Mutating a nanobody against the Leptospira protein LBJ_3002

Our target is the nucleoid-associated protein LBJ_3002 from Leptospira borgpetersenii serovar Hardjo-bovis: MLDKIKNLSELLSNMGALREKMEDVKKRIASIRVVGDAGAGMVTVTATGEGQIINVFINKQLFDSDDNKMLEDLVMAATNDALKKAKEATAYEFQAASGGLDFSEISKMFGGNFG

Our starting nanobody, numbered sequentially along the chain rather than by an antibody scheme, is: QLQLVESGGGLVQAGGSLRLSCTASGFPFASGWFRQGPGKEREFVASILWNNGQTYYADSVKGRFTISRDNAKNTLYLQMNSLKSEDTAVYYCAANRGYYIGTEHFYNYWGKGTRVTVSS

Predicted complex (target, then binder):
């Protein structure tokens, strides 16, 4: 009886800590900016950690070449590169936040209570 | 091997201004500033892409801080205006070759930091 009350108190405290940590992760993800690159800088694309494209830069020489297919290919490649980097940066932020949680205490609560 | 050396930190009154500098032998693709306040995790402040000059800022410093560069001197600057007590921190110059902007884990080059203290 007393042990179950203490475990519930720890669970509620851990849920509060989780919410605070997730808000911190959300703020860090919102500040993430990554740049995808294609054609050695001929096209660069900036993406946020939330997956939004916020800038596209195309070198004037590429634009003046009048090669629409090459331009389209490089924009696609730079965009995909930016999205890949955004996923990597976002994944890292989630991994870092989850490493700060005491999952062993949470696991004991759930594992001990499902029997 | 890239060494980043910060300077310009010090004590300043709230509402004041301070300019930080960071020198190196050359800057890779993305470079900028992070800061760590007392009892806090290190956080992104500002960055600049060396190839095209595009700048990025944390929301907490937008409109008050300006990042800039001098390519001829290989120097990165952070102009800090309208300083507040919550800006008190050790400020780190940092850089990376992977075009990562706000995620400190991907920054490969770090200075030792310069302390900024904002008094009320």
């Amino acid at each position: 009886m007393l042990d179950k009350i203490k475990n519930l108190s720890e669970l509620l405290s851990n849920m509060g800590a989780l919410r605070e940590k997730m808000e911190d992760v959300k703020k860090r993800i919102a500040s993430i900016r990554v740049v995808g690159d294609a054609g050695a800088g001929m096209v660069t694309v900036t993406a946020t950690g939330e997956g939004q494209i916020i800038n596209v830069f195309i070198n004037k020489q590429l634009f003046d070449s009048d090669d629409n297919k090459m331009l389209e290919d490089l924009v696609m490649a730079a965009t995909n590169d930016a999205l890949k980097k955004a996923k990597e940066a976002t994944a890292y932020e989630f991994q870092a936040a989850s490493g700060g949680l005491d999952f062993s205490e949470i696991s004991k609560m759930f594992g001990g209570n499902f029997g | 091997q890239l060494q980043l050396v910060e300077s310009g930190g010090g004590l300043v009154q709230a509402g004041g201004s301070l300019r930080l500098s960071c020198t190196a032998s050359g800057f890779p693709f993305a470079s900028g500033w992070f800061r760590q306040g007392p009892g806090k995790e290190r956080e992104f402040v500002a960055s600049i892409l060396w190839n095209n000059g595009q700048t990025y800022y944390a929301d907490s410093v937008k409109g008050r801080f300006t990042i800039s560069r001098d390519n001829a001197k290989n120097t990165l600057y952070l102009q800090m205006n309208s300083l507040k007590s919550e800006d008190t921190a050790v400020y780190y110059c940092a850089a990376n070759r992977g075009y990562y902007i706000g995620t400190e884990h991907f920054y490969n080059y770090w200075g030792k930091g310069t302390r900024v203290t904002v008094s009320s």

Every structure here is a computer prediction, and every outcome is calculated from the modelled interface rather than measured.

We begin with T103N and H105L in the nanobody's third binding loop, CDR3, and predicted binding is reduced. Asparagine makes one position more polar, while leucine makes the other more hydrophobic. Neither this design nor the starting one is placed on the target with confidence, so we cannot trace the result to a contact. The start remains the incumbent, the best design so far, on which each new design is built.

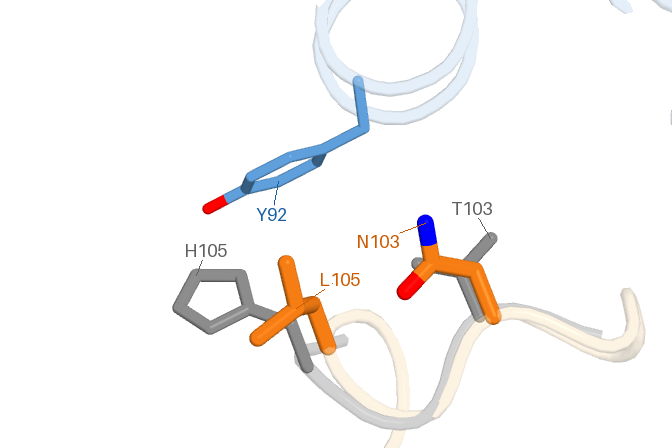
T103N and H105L near target Y92, with the old binder laid onto the new pose, old side chains in gray, new ones in orange and target residues in blue. These views use one predicted model apiece and draw its polar contacts as dashes; the text follows the consensus of the predictions, so the two can differ.

Next come Y100W and F106V, also in CDR3, and the design ranks worse. One aromatic side chain grows into an indole, and the other gives way to a small branched group. That redistributes the loop's bulk, but with no reliable pose before or after, we cannot say what either residue meets.

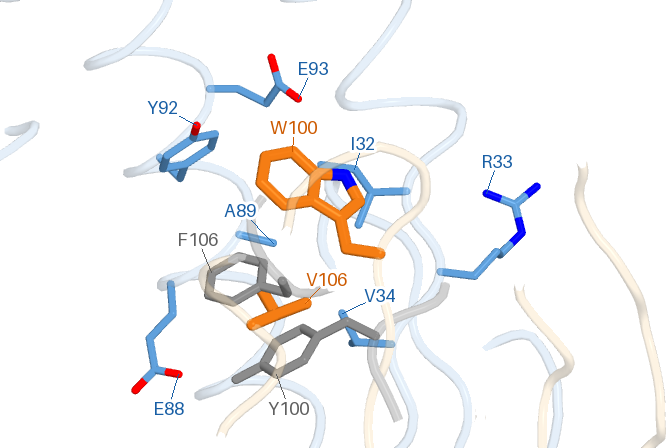
Y100W and F106V, with target residues including V34, E88, A89 and Y92.

At the same positions, Y100Q with F106K gives a poorer predicted binder. Both rings are replaced by flexible polar side chains, one of them positively charged. Losing surface that could be buried against the target may matter, though the placement is too uncertain to confirm it.

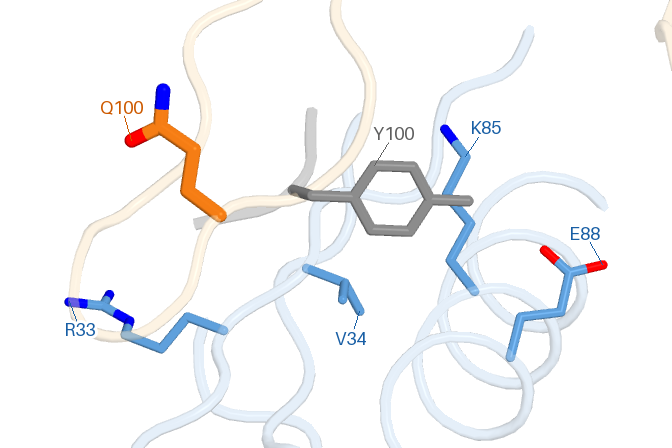
Y100Q, with target R33, V34, K85 and E88.

With G98W and H105L, predicted affinity is lower. Tryptophan puts the largest side chain where CDR3 had none, and leucine removes histidine's capacity for hydrogen bonding. The loop becomes more hydrophobic, yet the model still finds no convincing place for it on the target.

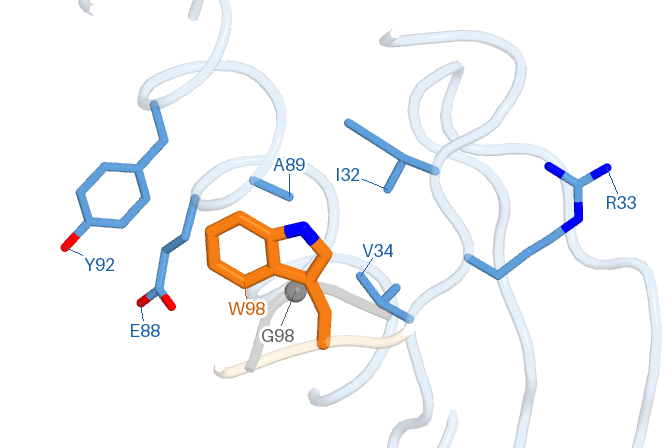
G98W, with the old binder laid onto the new pose and target residues including I32, V34 and Y92.

Moving to CDR2 and its edge, we have N51S and Y56D, and predicted binding is weaker. Serine shortens a polar side chain, while aspartate replaces a broad ring with a small negative group. Both the old and new poses are doubtful, so contacts offer no explanation.

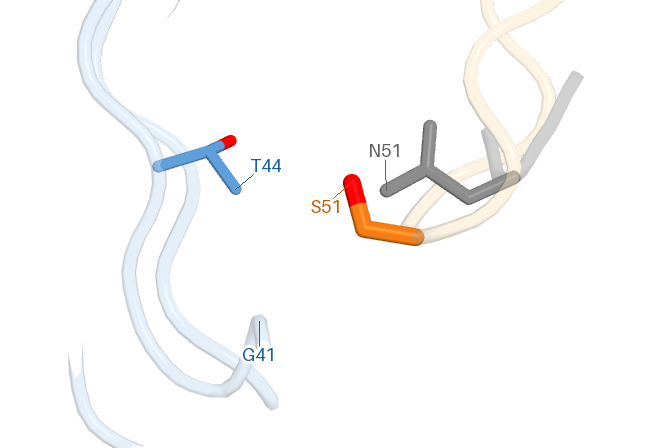
N51S, with target G41 and T44.

Back in CDR3, G98S and H105P rank worse than the incumbent. Both mutations restrict the backbone, since serine is less accommodating than glycine and proline ties its side chain into the main chain. They may alter the loop's shape, but we have no dependable complex in which to check.

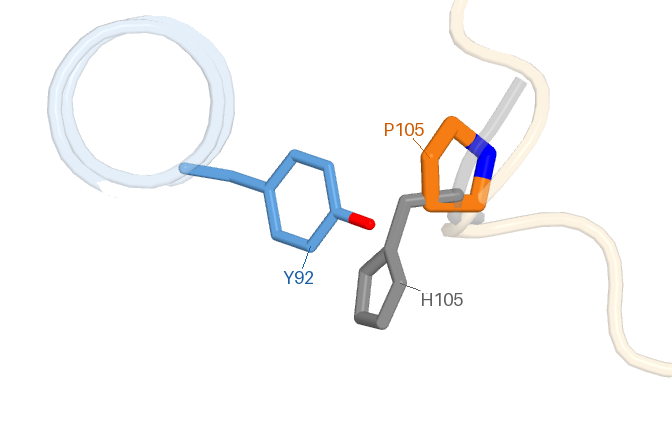
H105P, with target Y92.

The pairing of G98Q and F106D reduces predicted binding. The nanobody gains an amide at 98 and trades a hydrophobic ring for a carboxylate at 106, and its position on the target stays unresolved. Each replacement of F106 so far has come with another mutation, so its own share is unknown.

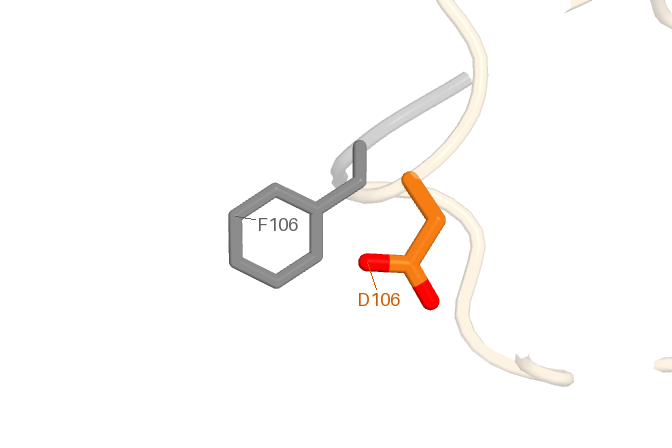
F106D, with the old binder laid onto the new pose and no target residue close enough to draw.

Now take Y56F and G98A, which make a poorer predicted binder. The chemical changes are small: a hydroxyl leaves the edge of CDR2, and a methyl joins CDR3. Without a trustworthy pose on either side, we cannot tell which matters.

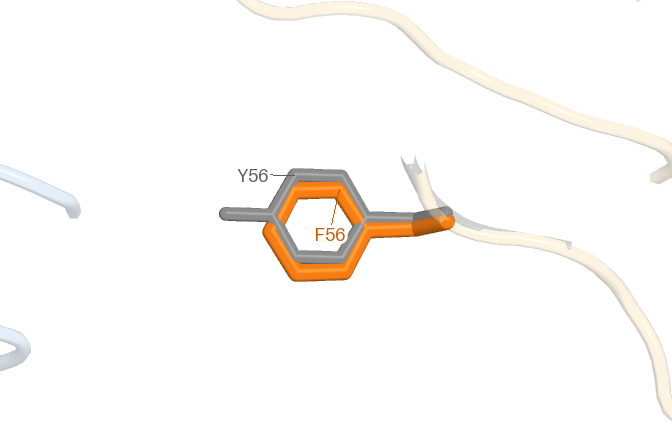
Y56F, with the old binder overlaid on the new pose and no target residue within drawing range.

When G98Q is combined with I101K, predicted affinity is lower. Lysine puts a charge where the middle of CDR3 had a branched hydrocarbon, and charges are costly to bury without a partner. That is only a possible reason, because the way these proteins meet is still unclear.

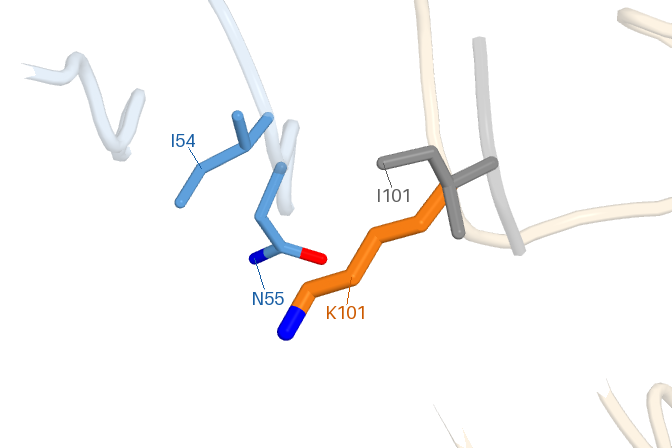
I101K, with the old binder laid onto the new pose and target I54 and N55.

The design carrying Y100Q and H105V ranks worse. It exchanges the tyrosine and histidine rings for an amide and a short hydrophobic branch. Again there are no credible contacts to compare, and we keep the starting sequence.

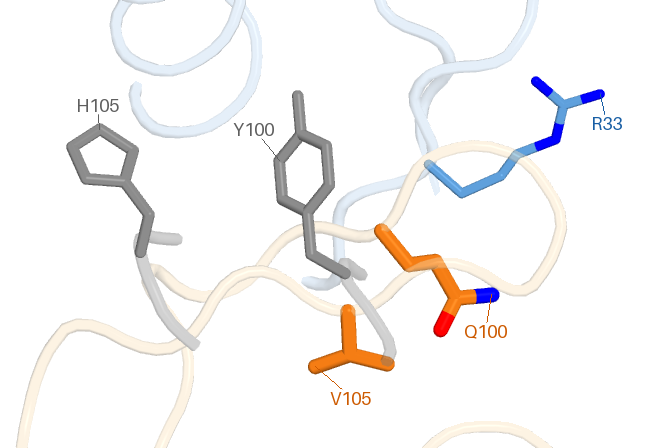
Y100Q and H105V near target R33, with the old binder overlaid on the new pose.

With N96L and T103I, predicted binding is weaker. Each swaps a polar side chain for an aliphatic one, at the base and the middle of CDR3 respectively. The pose remains uncertain, so we cannot assign the loss to either, and the pair is dropped.

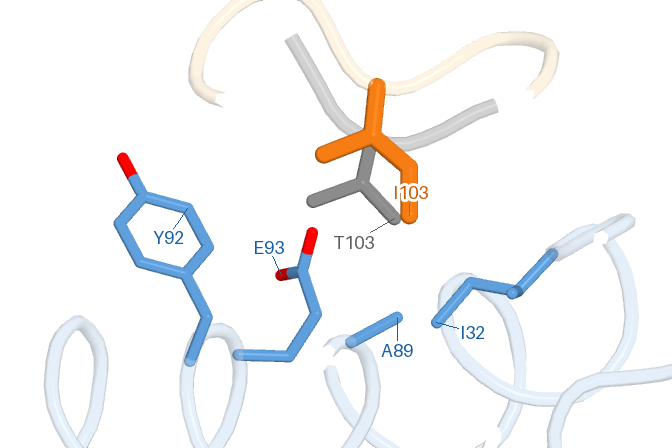
T103I, with target I32, A89, Y92 and E93.

Now G102N comes with T103I, and predicted binding is greatly improved. Where the incumbent had no reliable placement, we have contacts to read. The nanobody's N102 hydrogen-bonds to the backbone of target S31 and R33 and rests against I32 and R33. Its neighbor I103 also packs against target I32, which lies in the short link between a helix and a strand.

The chemistry makes sense: an amide can satisfy exposed backbone groups, while isoleucine covers a hydrophobic side chain beside them. Since T103I also appeared in the previous design, it does not guarantee a gain. N102 may be decisive, the two may cooperate, or N96L may have masked a benefit. We carry both mutations forward in a new incumbent.

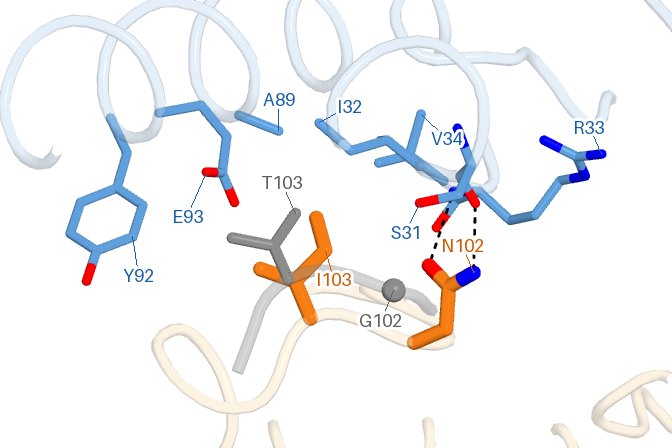
G102N and T103I, with target residues including S31, I32, R33 and Y92.

On that background, Y56V and G98P rank far worse. In the incumbent, Y56 hydrogen-bonds to T46 on a target strand, and the backbone of G98 hydrogen-bonds to K85 on a target helix. After the mutations, confidence in the pose is gone. Valine lacks tyrosine's reach and hydroxyl, while proline constrains the backbone and removes its amide hydrogen. Either could plausibly account for the loss, and neither is kept.

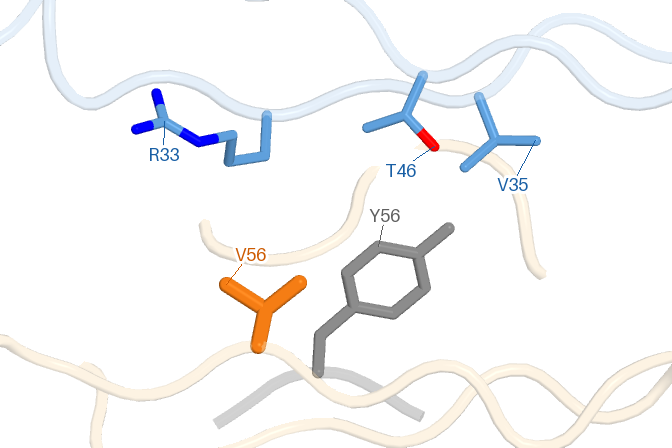
Y56V, with target R33, V35 and T46.

For Y56N together with I101W, predicted affinity is much lower. The incumbent's I101 makes a backbone-to-backbone hydrogen bond with target R33 and lies along R33, V34 and V35, as though pairing with that strand. The mutant can no longer be placed reliably. Tryptophan may be too bulky for this close arrangement, and asparagine at 56, though polar, may be too short to reach target T46. The incumbent stays.

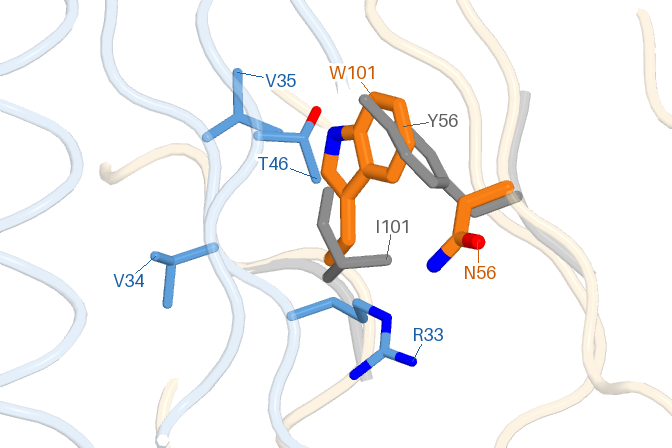
I101W and Y56N, with target R33, V34, V35 and T46.

Next, N51L and Y99D reduce predicted binding. The nanobody's N51 only grazes target D37, A40 and G41, whereas L51 settles against G41 in a target loop. At 99, aspartate preserves the backbone hydrogen bond and packing with target V35 and gains a salt bridge to K85, but loses tyrosine's packing against D37. Farther along, binder N102 loses its packing against target I32.

So a new salt bridge need not mean a better design. Perhaps the aromatic surface is worth more, or a carboxylate is uncomfortable near the target's acidic D37. Leucine could also contribute, and we keep neither mutation.

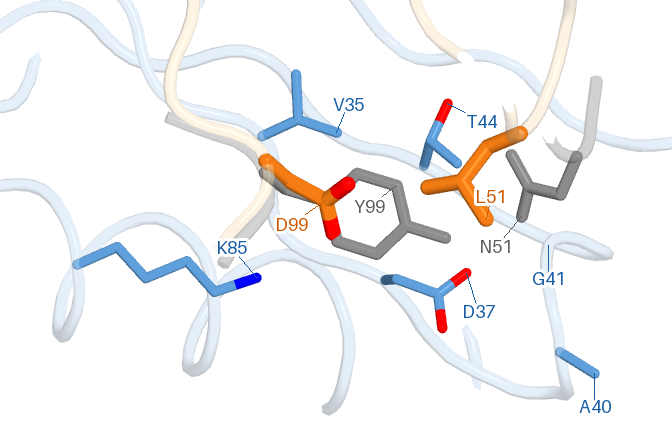
Y99D and N51L, with target residues including V35, D37, G41 and K85.

With N51V and R97D, we get a better predicted binder. V51 turns asparagine's glancing contact into packing against target G41, where the absence of a side chain lets a small hydrophobic group approach the backbone. Binder position 97 has no persistent target contact as either arginine or aspartate, although reversing its charge could affect loop shape or longer-range electrostatics. Leucine reached G41 too, so that contact alone does not settle the credit. Both mutations enter the incumbent.

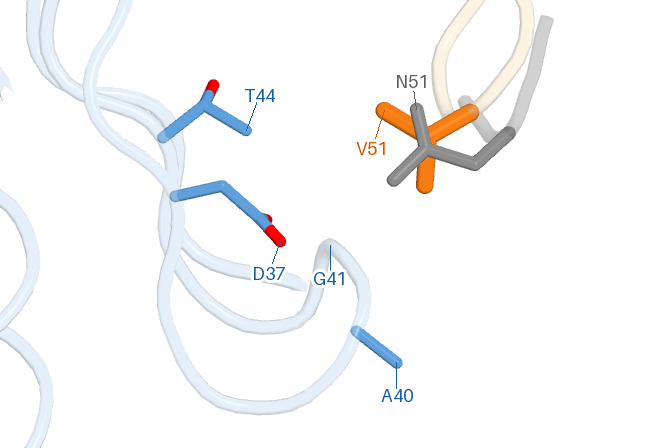
N51V, with target D37, A40, G41 and T44.

Then we have A30V and Y100F, and predicted binding is stronger. The nanobody's position 30, in CDR1, makes no lasting contact before or after. Its Y100 packs against target V34 and K85 and hydrogen-bonds to E88; F100 gives up that bond, keeps the packing and adds A89. Nearby, binder Y99 gains a hydrogen bond to target D37 and packing against K85, while binder G98 loses its backbone bond to K85.

A plain hydrophobic ring may fit better between the target's strand and helix, letting its neighbors adjust, but an indirect effect of V30 cannot be excluded. Both mutations are kept.

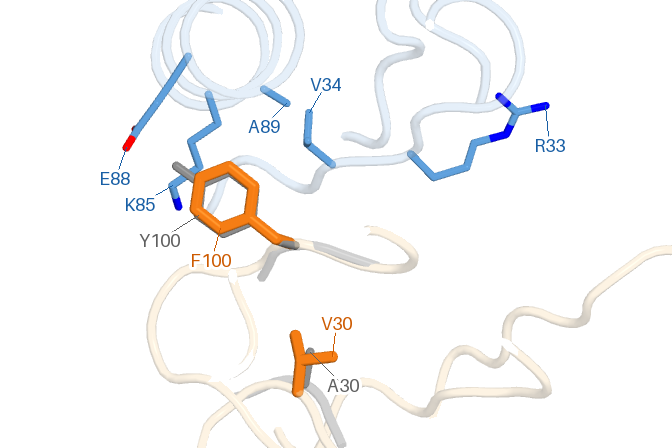
Y100F and A30V, with target residues including V34, K85, E88 and A89.

That design is the best overall. It carries A30V, N51V, R97D, Y100F, G102N and T103I and ranks far better than the start, although its predicted interface is only moderately confident. Its sequence is: QLQLVESGGGLVQAGGSLRLSCTASGFPFVSGWFRQGPGKEREFVASILWVNGQTYYADSVKGRFTISRDNAKNTLYLQMNSLKSEDTAVYYCAANDGYFINIEHFYNYWGKGTRVTVSS

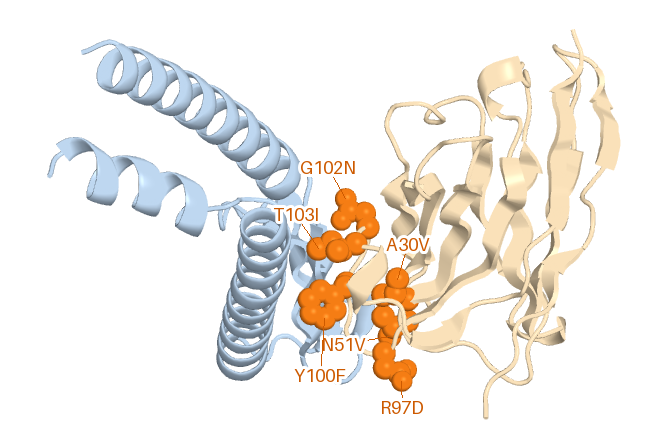
The whole final complex, with the target in pale blue, the binder in pale orange and side chains that differ from the start as orange spheres.

What, then, does this target want? The predictions favor a CDR3 that runs along the target strand from R33 to V35, held by backbone hydrogen bonds from binder Y99 and I101. They favor a ring with a polar tip at 99 for target D37, a hydrophobic ring at 100 between V34 and A89, and a branched aliphatic side chain at 101. An amide at 102 meets the target backbone at S31 and R33, and an aliphatic group at 103 covers I32, A89 and Y92. On the target helix, binder H105 leans against Y92, and F106 against E88, A89 and Y92.

Around CDR2, the predictions favor hydrophobic L49 against target V35 and T44, compact V51 against G41, the amides of N52 and Q54 bonding to T44, and Y56 reaching T46. They argue against shortening binder Y56, or putting proline at 98, an acid at 99 or tryptophan at 101, bearing in mind that each of those warnings comes from a pair of mutations made together.